User: The target is a response regulator from Bifidobacterium, possibly just one domain of it, and the binder is a 125-residue nanobody.

Target sequence: MGGNEPETANVIRIGVLDNDPFALDAMCAMIAAMSRDLRIVWSTGSPAVAIEHCHNAHTRPDVLVLDMALGGITGADVCRRIRRRTSEVGIVCVTSYSTDVYRAEAIAAGAQGLLAKE

Starting nanobody: QVQLVESGGGSVQAGGSLRLSCAASGRTSGIRFMAWFRQAPGKERENVAVILLGTGTAYYAESVKGRFTISRDNAKNTVYLQMNSLKPEDTAVYYCAAYAVDYLGGGDRGWHEYWGQGTQVTVSS

A model of the two together, with the target as the first chain:
């Protein structure tokens, strides 16, 4: 018995981007815990890989959850790169910092929202 | 492919304890974290606890925090849920879930989830 039996309707496909490998696993665990209806289809530490997934119809998730602090590139930059070619993915940014500080930047870059990590 | 088998369910009076086990078999090396969910009659399946297999870090639903403990035995590919101070509200079918990665190269990871068949927990009076 592998995978979900017959209850695949209403599954929301989630992609996750965070360049910290420990934070990536923790974020995936928290997303899976939020609802059985959320399914992580990929995770990556690479902004370039996440952008490519979002631009490819076969790997595009319904929602991309991404960290705002990605080292040498910001989550807002990733949002802008994705939005240059597609609006067919929802984007939710997350941060360990104050959401008020980053919310306007995230929305201006094409995200649908910004949440605190905890 | 991963198979999950839950055990340890049963009936107990309020205030009692039970310990659930979930044994994983098959291609278990890719499992990154495991979880317990529960589903009471007429309700949606909800998360109870999650454990990261690499670090042992655990997260709990607020309704069970302080009463339930999730733990792992990596040598046996098994996770446990110790349930203390049980309440009638804990009555449900408890399901084990495992979340595994396929490594696609360059830090890219595909994910799969696996579910057990469930074990009944009934807490009376």
């Amino acid at each position: 018995m592998g995978g979900n039996e017959p209850e695949t309707a209403n599954v929301i496909r989630i992609g996750v981007l965070d360049n910290d490998p420990f934070a990536l696993d923790a974020m995936c665990a928290m997303i899976a815990a939020m609802s059985r209806d959320l399914r992580i289809v990929w995770s990556t530490g690479s902004p370039a890989v996440a952008i490519e997934h979002c631009h490819n119809a076969h790997t595009r998730p319904d929602v991309l959850v991404l960290d705002m602090a990605l080292g040498g590139i910001t989550g807002a930059d990733v949002c802008r790169r994705i939005r240059r070619r597609t609006s067919e993915v929802g984007i939710v940014c997350v941060t360990s910092y104050s959401t008020d500080v980053y919310r306007a930047e995230a929305i201006a870059a094409g995200a649908q929202g910004l949440l605190a990590k905890e | 492919q991963v198979q999950l088998v839950e055990s340890g369910g049963g009936s107990v009076q309020a205030g009692g304890s039970l310990r659930l086990s979930c044994a994983a078999s098959g291609r278990t090396s890719g499992i990154r974290f495991m979880a317990w969910f529960r589903q009471a009659p007429g309700k949606e399946r909800e998360n109870v606890a999650v454990i990261l297999l690499g670090t042992g870090t655990a997260y709990y639903a607020e309704s069970v925090k302080g009463r339930f403990t999730i733990s792992r035995d990596n040598a046996k590919n098994t996770v446990y849920l110790q349930m203390n101070s049980l309440k009638p509200e804990d009555t449900a079918v408890y399901y084990c879930a495992a979340y595994a990665v396929d490594y696609l190269g360059g830090g890219d990871r595909g994910w799969h989830e696996y579910w057990g068949q469930g074990t009944q927990v009934t807490v009376s009076s």

Where is the site?

Reply: It spans the target's helical face from Phe22 to Ala33, the loop at Arg36, the stretch from Ile40 to Thr44, and helical Val49 and His53. Numbering runs sequentially along each chain, not by an antibody scheme. All structures and binding outcomes here are computational estimates, and none has been measured. Each candidate is compared with the template, the best design so far.

User: The first candidate has G106S, G107E and E113I in CDR3. Both glycines only graze the target, while Glu113 forms a salt bridge with its Arg39. What happens?

Reply: The predicted effect is neutral, and the template stays. Glu107 hydrogen-bonds through the backbone to target Thr44 and touches Ser46, binder Ser106 brushes Val49, and Ile113 has no lasting partner. The gains may offset the lost salt bridge.

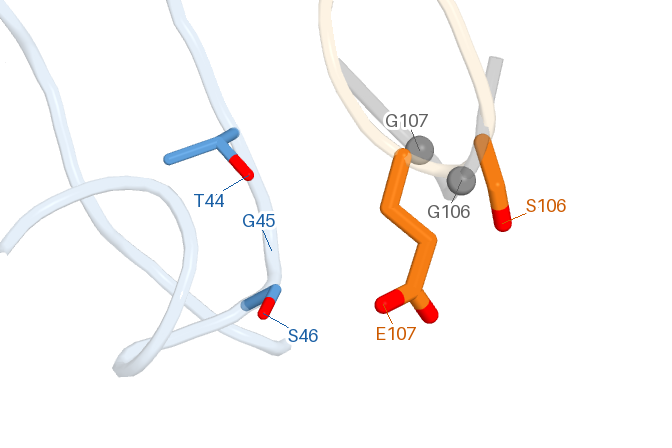
G107E and G106S near target Thr44, Gly45 and Ser46, with old side chains gray, new ones orange and target residues blue. Throughout, dashed lines are the polar contacts of just the one model drawn; the description keeps to bonds found in a majority of the models.

User: What about R32I, L52F and T57F? Arg32 in CDR1 pairs with target Asp25; in CDR2, Leu52 rests on Ala26 and Thr57 has no stable contact.

Reply: This candidate ranks far lower, with no reliable binding mode. Lost charge pairing or crowding by the new rings could be responsible.

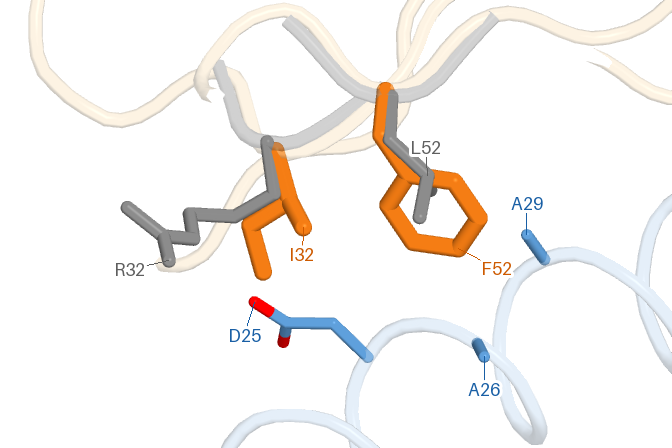
L52F and R32I laid onto the template's pose, near target Asp25, Ala26 and Ala29.

User: And D108A with W111Y in CDR3? Asp108 touches target Val49 and hydrogen-bonds to His53. Trp111 lies against Cys28, Ile40 and Trp42 and hydrogen-bonds to Ser43.

Reply: The pair is predicted to be helpful and enters the template. Tyr111 keeps target Cys28 and hydrogen-bonds to Asp25, while Ala108 makes only light contacts. Binder Thr55 now meets Phe22, Leu104 meets Trp42, and Gly107 gains a backbone hydrogen bond to Thr44, though Phe33 loses Ala32. Smaller side chains may let the loop settle better, but neither substitution can be credited separately.

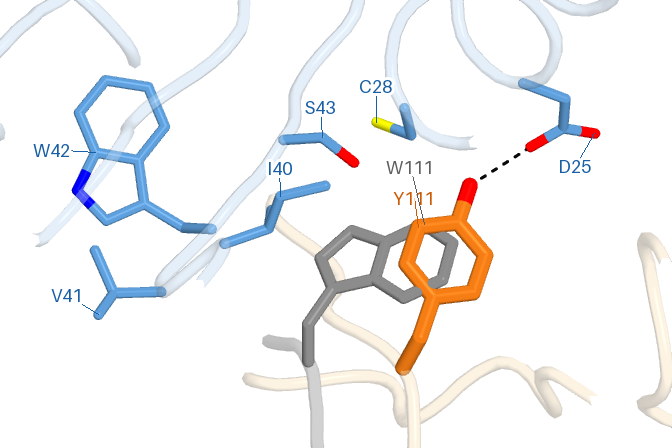
W111Y among target Asp25, Cys28 and Ile40 to Ser43.

User: What does Y111P do, replacing the tyrosine that contacts target Asp25 and Cys28?

Reply: It is strongly disfavored by the calculation, which cannot place the nanobody with confidence. Proline removes the hydroxyl and restricts the backbone, which this version of the loop apparently cannot accommodate.

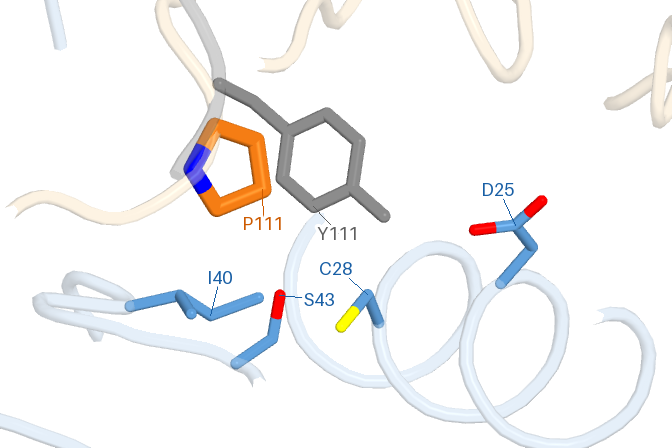
Y111P near target Asp25, Cys28, Ile40 and Ser43.

User: And G110I? This CDR3 glycine makes no consistent contact with the target.

Reply: The predicted effect is negative. Ile110 only skims target Val41. Binder Phe33 regains Ala32, but Leu104 leaves Trp42 and Arg109 loses part of its hold on Ser43. A branched residue beside Tyr111 may strain the loop.

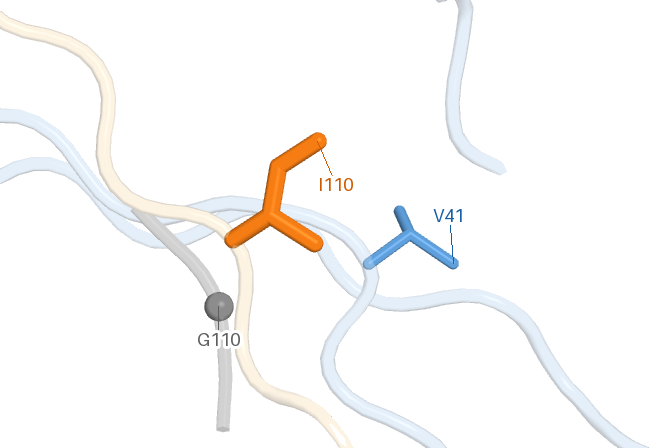
G110I beside target Val41.

User: How do R109S, Y111R and E113T fare? Arg109 forms a salt bridge with target Asp25 and hydrogen-bonds to Ser43, Tyr111 contacts Asp25 and Cys28, and Glu113 now lacks a regular partner.

Reply: They are predicted to be very harmful, leaving the complex poorly defined. Plausibly, serine cannot replace the salt bridge and a charge at 111 sits badly by target Cys28, but these effects are not separated.

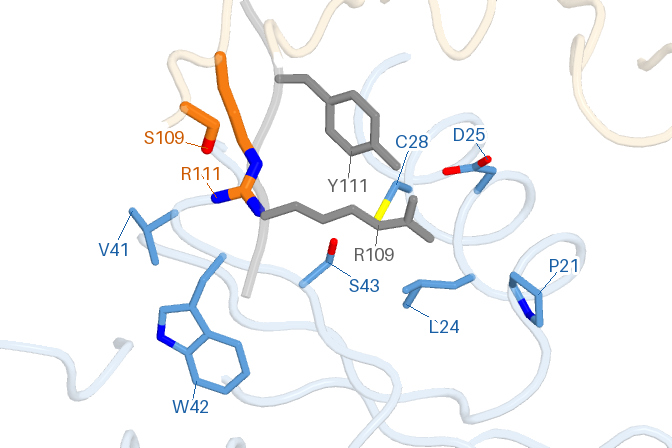
Y111R and R109S laid onto the template's pose, near target Leu24, Asp25, Cys28 and Val41 to Ser43.

User: What if Tyr111, with its hydrogen bond to target Asp25 and contact with Cys28, undergoes Y111I?

Reply: This candidate is predicted to bind more tightly and becomes the template. Ile111 nestles against target Cys28 and Ile40, suggesting that nonpolar fit matters more here than the hydroxyl. Binder Phe33 recovers Ala32, Arg109 reaches Leu24, and Glu113 pairs with Arg36. Leu104 loosens from Trp42 and Arg109 drops a hydrogen bond to Ser43, so those losses need not be decisive.

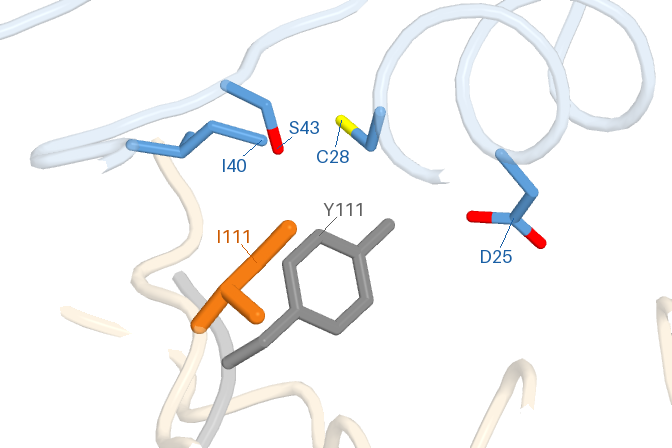
Y111I near target Asp25, Cys28, Ile40 and Ser43.

User: Consider Y59M, L104D and R109Q. Tyr59 in CDR2 brushes target Ala26, Leu104 in CDR3 brushes Val41 and Trp42, and Arg109 engages Leu24, Asp25 and Ser43.

Reply: The predicted effect is strongly negative, and no trustworthy arrangement emerges. Glutamine cannot form the salt bridge to target Asp25, a likely cost, though the other substitutions may contribute.

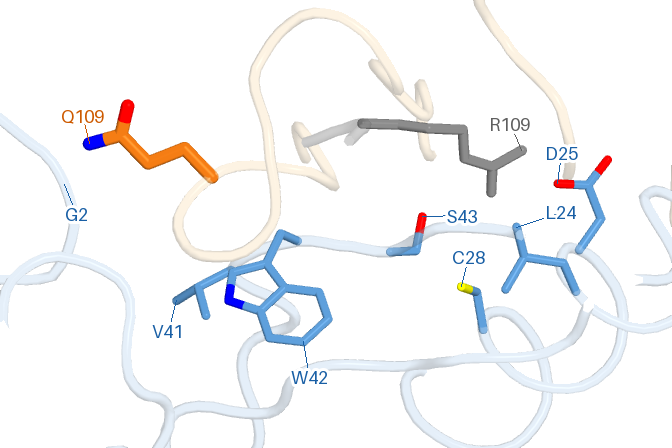
R109Q laid onto the template's pose, near target Leu24, Asp25, Cys28 and Val41 to Ser43.

User: What about L52I, G107K and E113Q? Leu52 touches target Ala26, Gly107 has its backbone bond to Thr44, and Glu113 pairs with Arg36.

Reply: Together they rank far lower, and the nanobody's placement is uncertain. Neutralizing Glu113 while adding lysine may be unwelcome near a target arginine, and isoleucine's branching may fit the helix poorly.

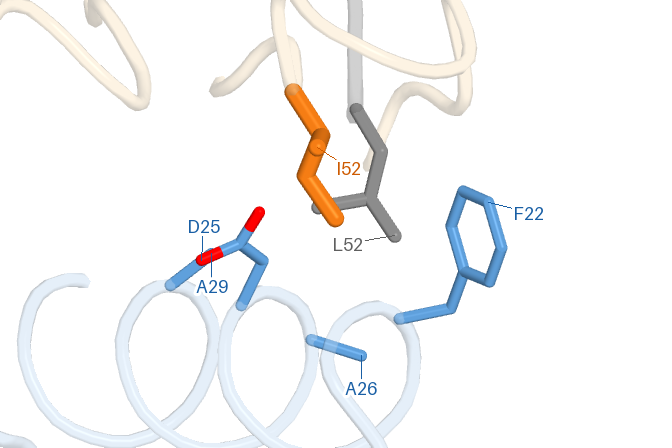
L52I near target Phe22, Asp25, Ala26 and Ala29.

User: And Y99Q with A108T in CDR3, where Tyr99 lies against target Ala32 and Ala108 against His53?

Reply: The calculation heavily disfavors them and yields no dependable complex. Glutamine gives up an aromatic surface and threonine adds bulk, either of which could disturb the fit.

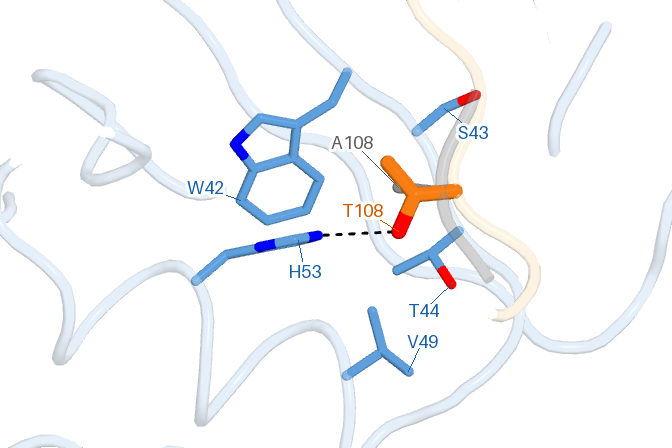
A108T near target Trp42, Ser43, Thr44, Val49 and His53.

User: What do G30S and I111P do? Gly30 in CDR1 has no stable target contact, while Ile111 touches Cys28 and Ile40.

Reply: This candidate is predicted to bind much more weakly, with no convincing docking. As with Y111P, proline following Gly110 seems poorly tolerated.

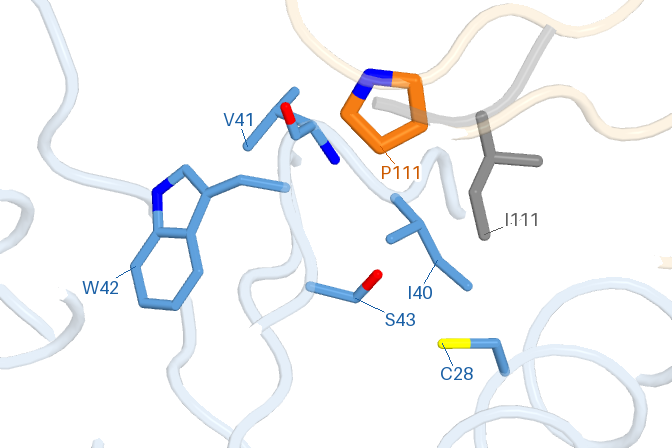
I111P near target Cys28 and Ile40 to Ser43.

User: How about F33M, Y99M and G107A? Phe33 in CDR1 covers target Cys28, Ala29 and Ala32, Tyr99 also meets Ala32, and Gly107 bonds to Thr44.

Reply: They rank far below the template, without a credible binding mode. Flexible methionines may cover the helix less well than flat rings, although alanine could also distort the loop.

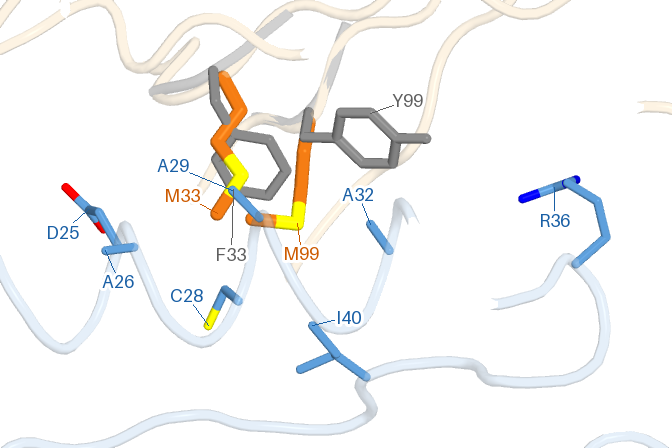
F33M and Y99M laid onto the template's pose, near target Asp25, Cys28, Ala29, Ala32 and Ile40.

User: And R32V with Y99H? Arg32 lies against target Asp25 in a salt bridge, and Tyr99 touches Ala32.

Reply: The pair is predicted to be very harmful, and the interface is left unresolved. Valine removes the charge and histidine is a smaller, more polar ring, so either may be at fault.

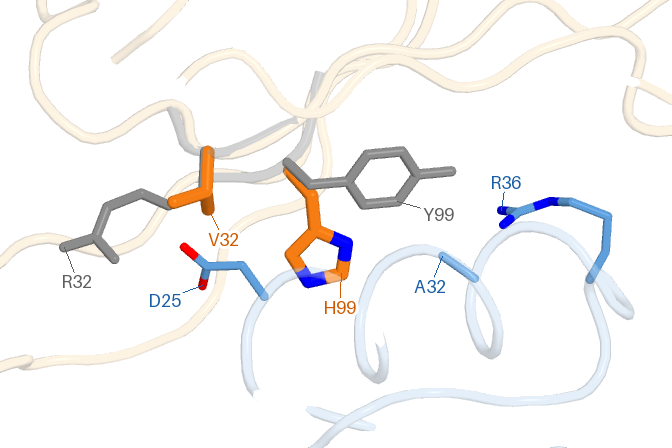
Y99H and R32V laid onto the template's pose, near target Asp25, Ala32 and Arg36.

User: What about G30S, G110I and I111P? Gly30 has no regular partner, Gly110 grazes target Val41, and Ile111 contacts Cys28 and Ile40.

Reply: The predicted effect is positive, and all three join the template. Pro111 sits against target Ile40 and Val41, Ile110 brushes Val41 and Trp42, and Ser30 still has no partner. Only G110I distinguishes this from the disfavored G30S and I111P pair, so it makes the difference here, despite ranking lower beside Tyr111. Isoleucine and proline may jointly shape the loop to follow the target's strand. Ser30's contribution is unknown.

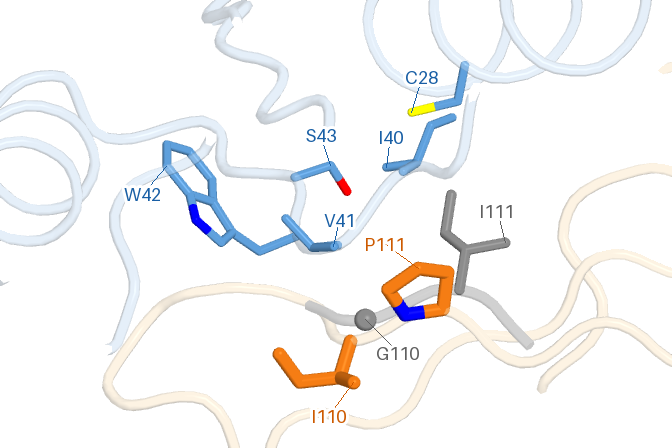
I111P and G110I near target Cys28 and Ile40 to Ser43.

User: What does R32S do? Arg32 now rests against target Asp25 without a salt bridge.

Reply: It ranks lower. Ser32 hydrogen-bonds to target Asp25, but this apparently does not replace arginine's larger surface and positive charge.

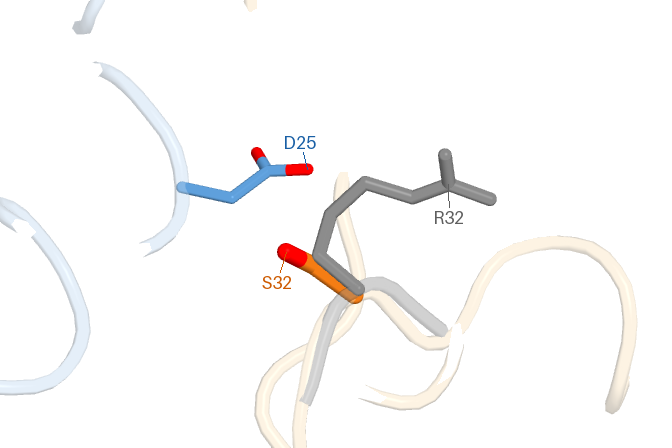
R32S beside target Asp25.

User: And R32S with A108P? Arg32 touches target Asp25, while Ala108 lightly contacts Trp42 to Thr44, Val49 and His53.

Reply: This candidate ranks far lower. The nanobody shifts, neither new residue keeps a target contact, and Gly107 loses its bond to target Thr44. Since R32S alone costs less, proline at 108 probably adds harm by bending the loop unfavorably.

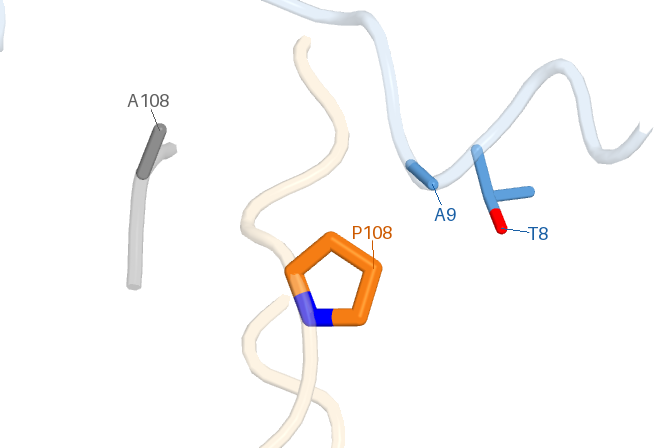
A108P with the old binder laid onto the new pose, near target Thr8 and Ala9.

User: How does F33N fare, replacing the ring over target Cys28, Ala29 and Ala32?

Reply: It is strongly disfavored, and the prediction finds no secure placement. A small polar amide likely covers this nonpolar patch poorly.

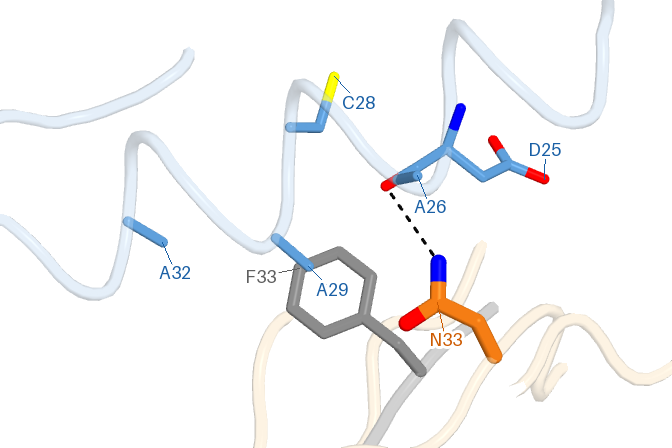
F33N near target Asp25, Ala26, Cys28, Ala29 and Ala32.

User: And F33Y, at that same contact with target Cys28, Ala29 and Ala32?

Reply: It is predicted to bind more weakly. Tyr33 keeps target Cys28 and Ala29 and hydrogen-bonds to the Cys28 backbone, but loses Ala32. Accommodating the hydroxyl may pull the ring from its preferred position.

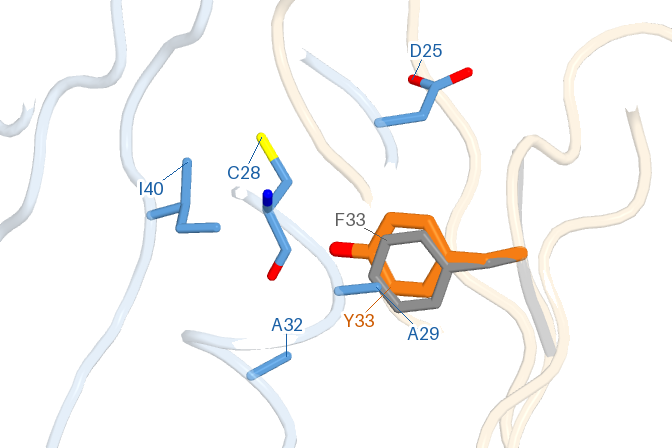
F33Y near target Asp25, Cys28, Ala29, Ala32 and Ile40.

User: Which design is best overall?

Reply: The one carrying G30S, D108A, G110I and W111P relative to the start. It ranks far higher than the starting nanobody, and its interface is predicted with confidence.

Final nanobody: QVQLVESGGGSVQAGGSLRLSCAASGRTSSIRFMAWFRQAPGKERENVAVILLGTGTAYYAESVKGRFTISRDNAKNTVYLQMNSLKPEDTAVYYCAAYAVDYLGGGARIPHEYWGQGTQVTVSS

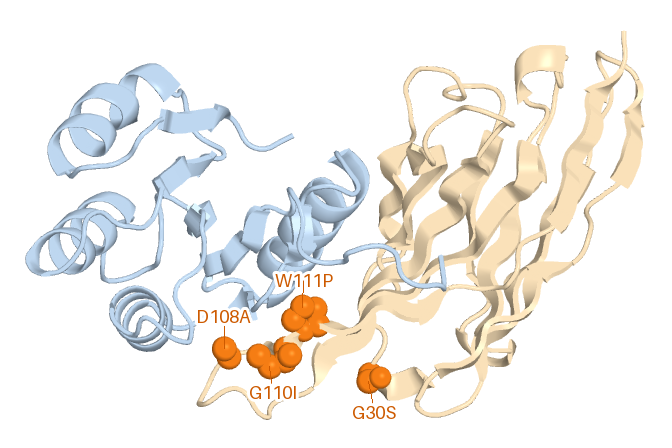
The whole final complex, with the target pale blue, the binder pale orange and side chains that differ from the start as orange spheres.

User: What does this target want from a binder?

Reply: The predictions favor nonpolar cover for its helix, above all binder Phe33 over target Cys28, Ala29 and Ala32. Binder Tyr99 adds a ring against Cys28 and Ile40, while Leu52, Thr55 and Tyr59 meet Ala26, Phe22 and Met30.

They also favor arginines at binder positions 32 and 109 beside target Asp25, with Arg109 forming the salt bridge and hydrogen-bonding to Ser43. Backbone bonds tie binder Gly105 and Gly107 to target His53 and Thr44. Target Arg36 pairs with binder Glu113 and touches framework Phe37 and Trp115.

Near target Ile40, the preference is for a compact nonpolar residue at binder position 111: isoleucine, or proline accompanied by Ile110. Alanine fits at 108. The calculation disfavors polar replacements for Phe33, serine at 32, proline at 108, and Pro111 following glycine. Replacing Tyr99 or Arg109 also looks risky, though the evidence comes only from combined substitutions.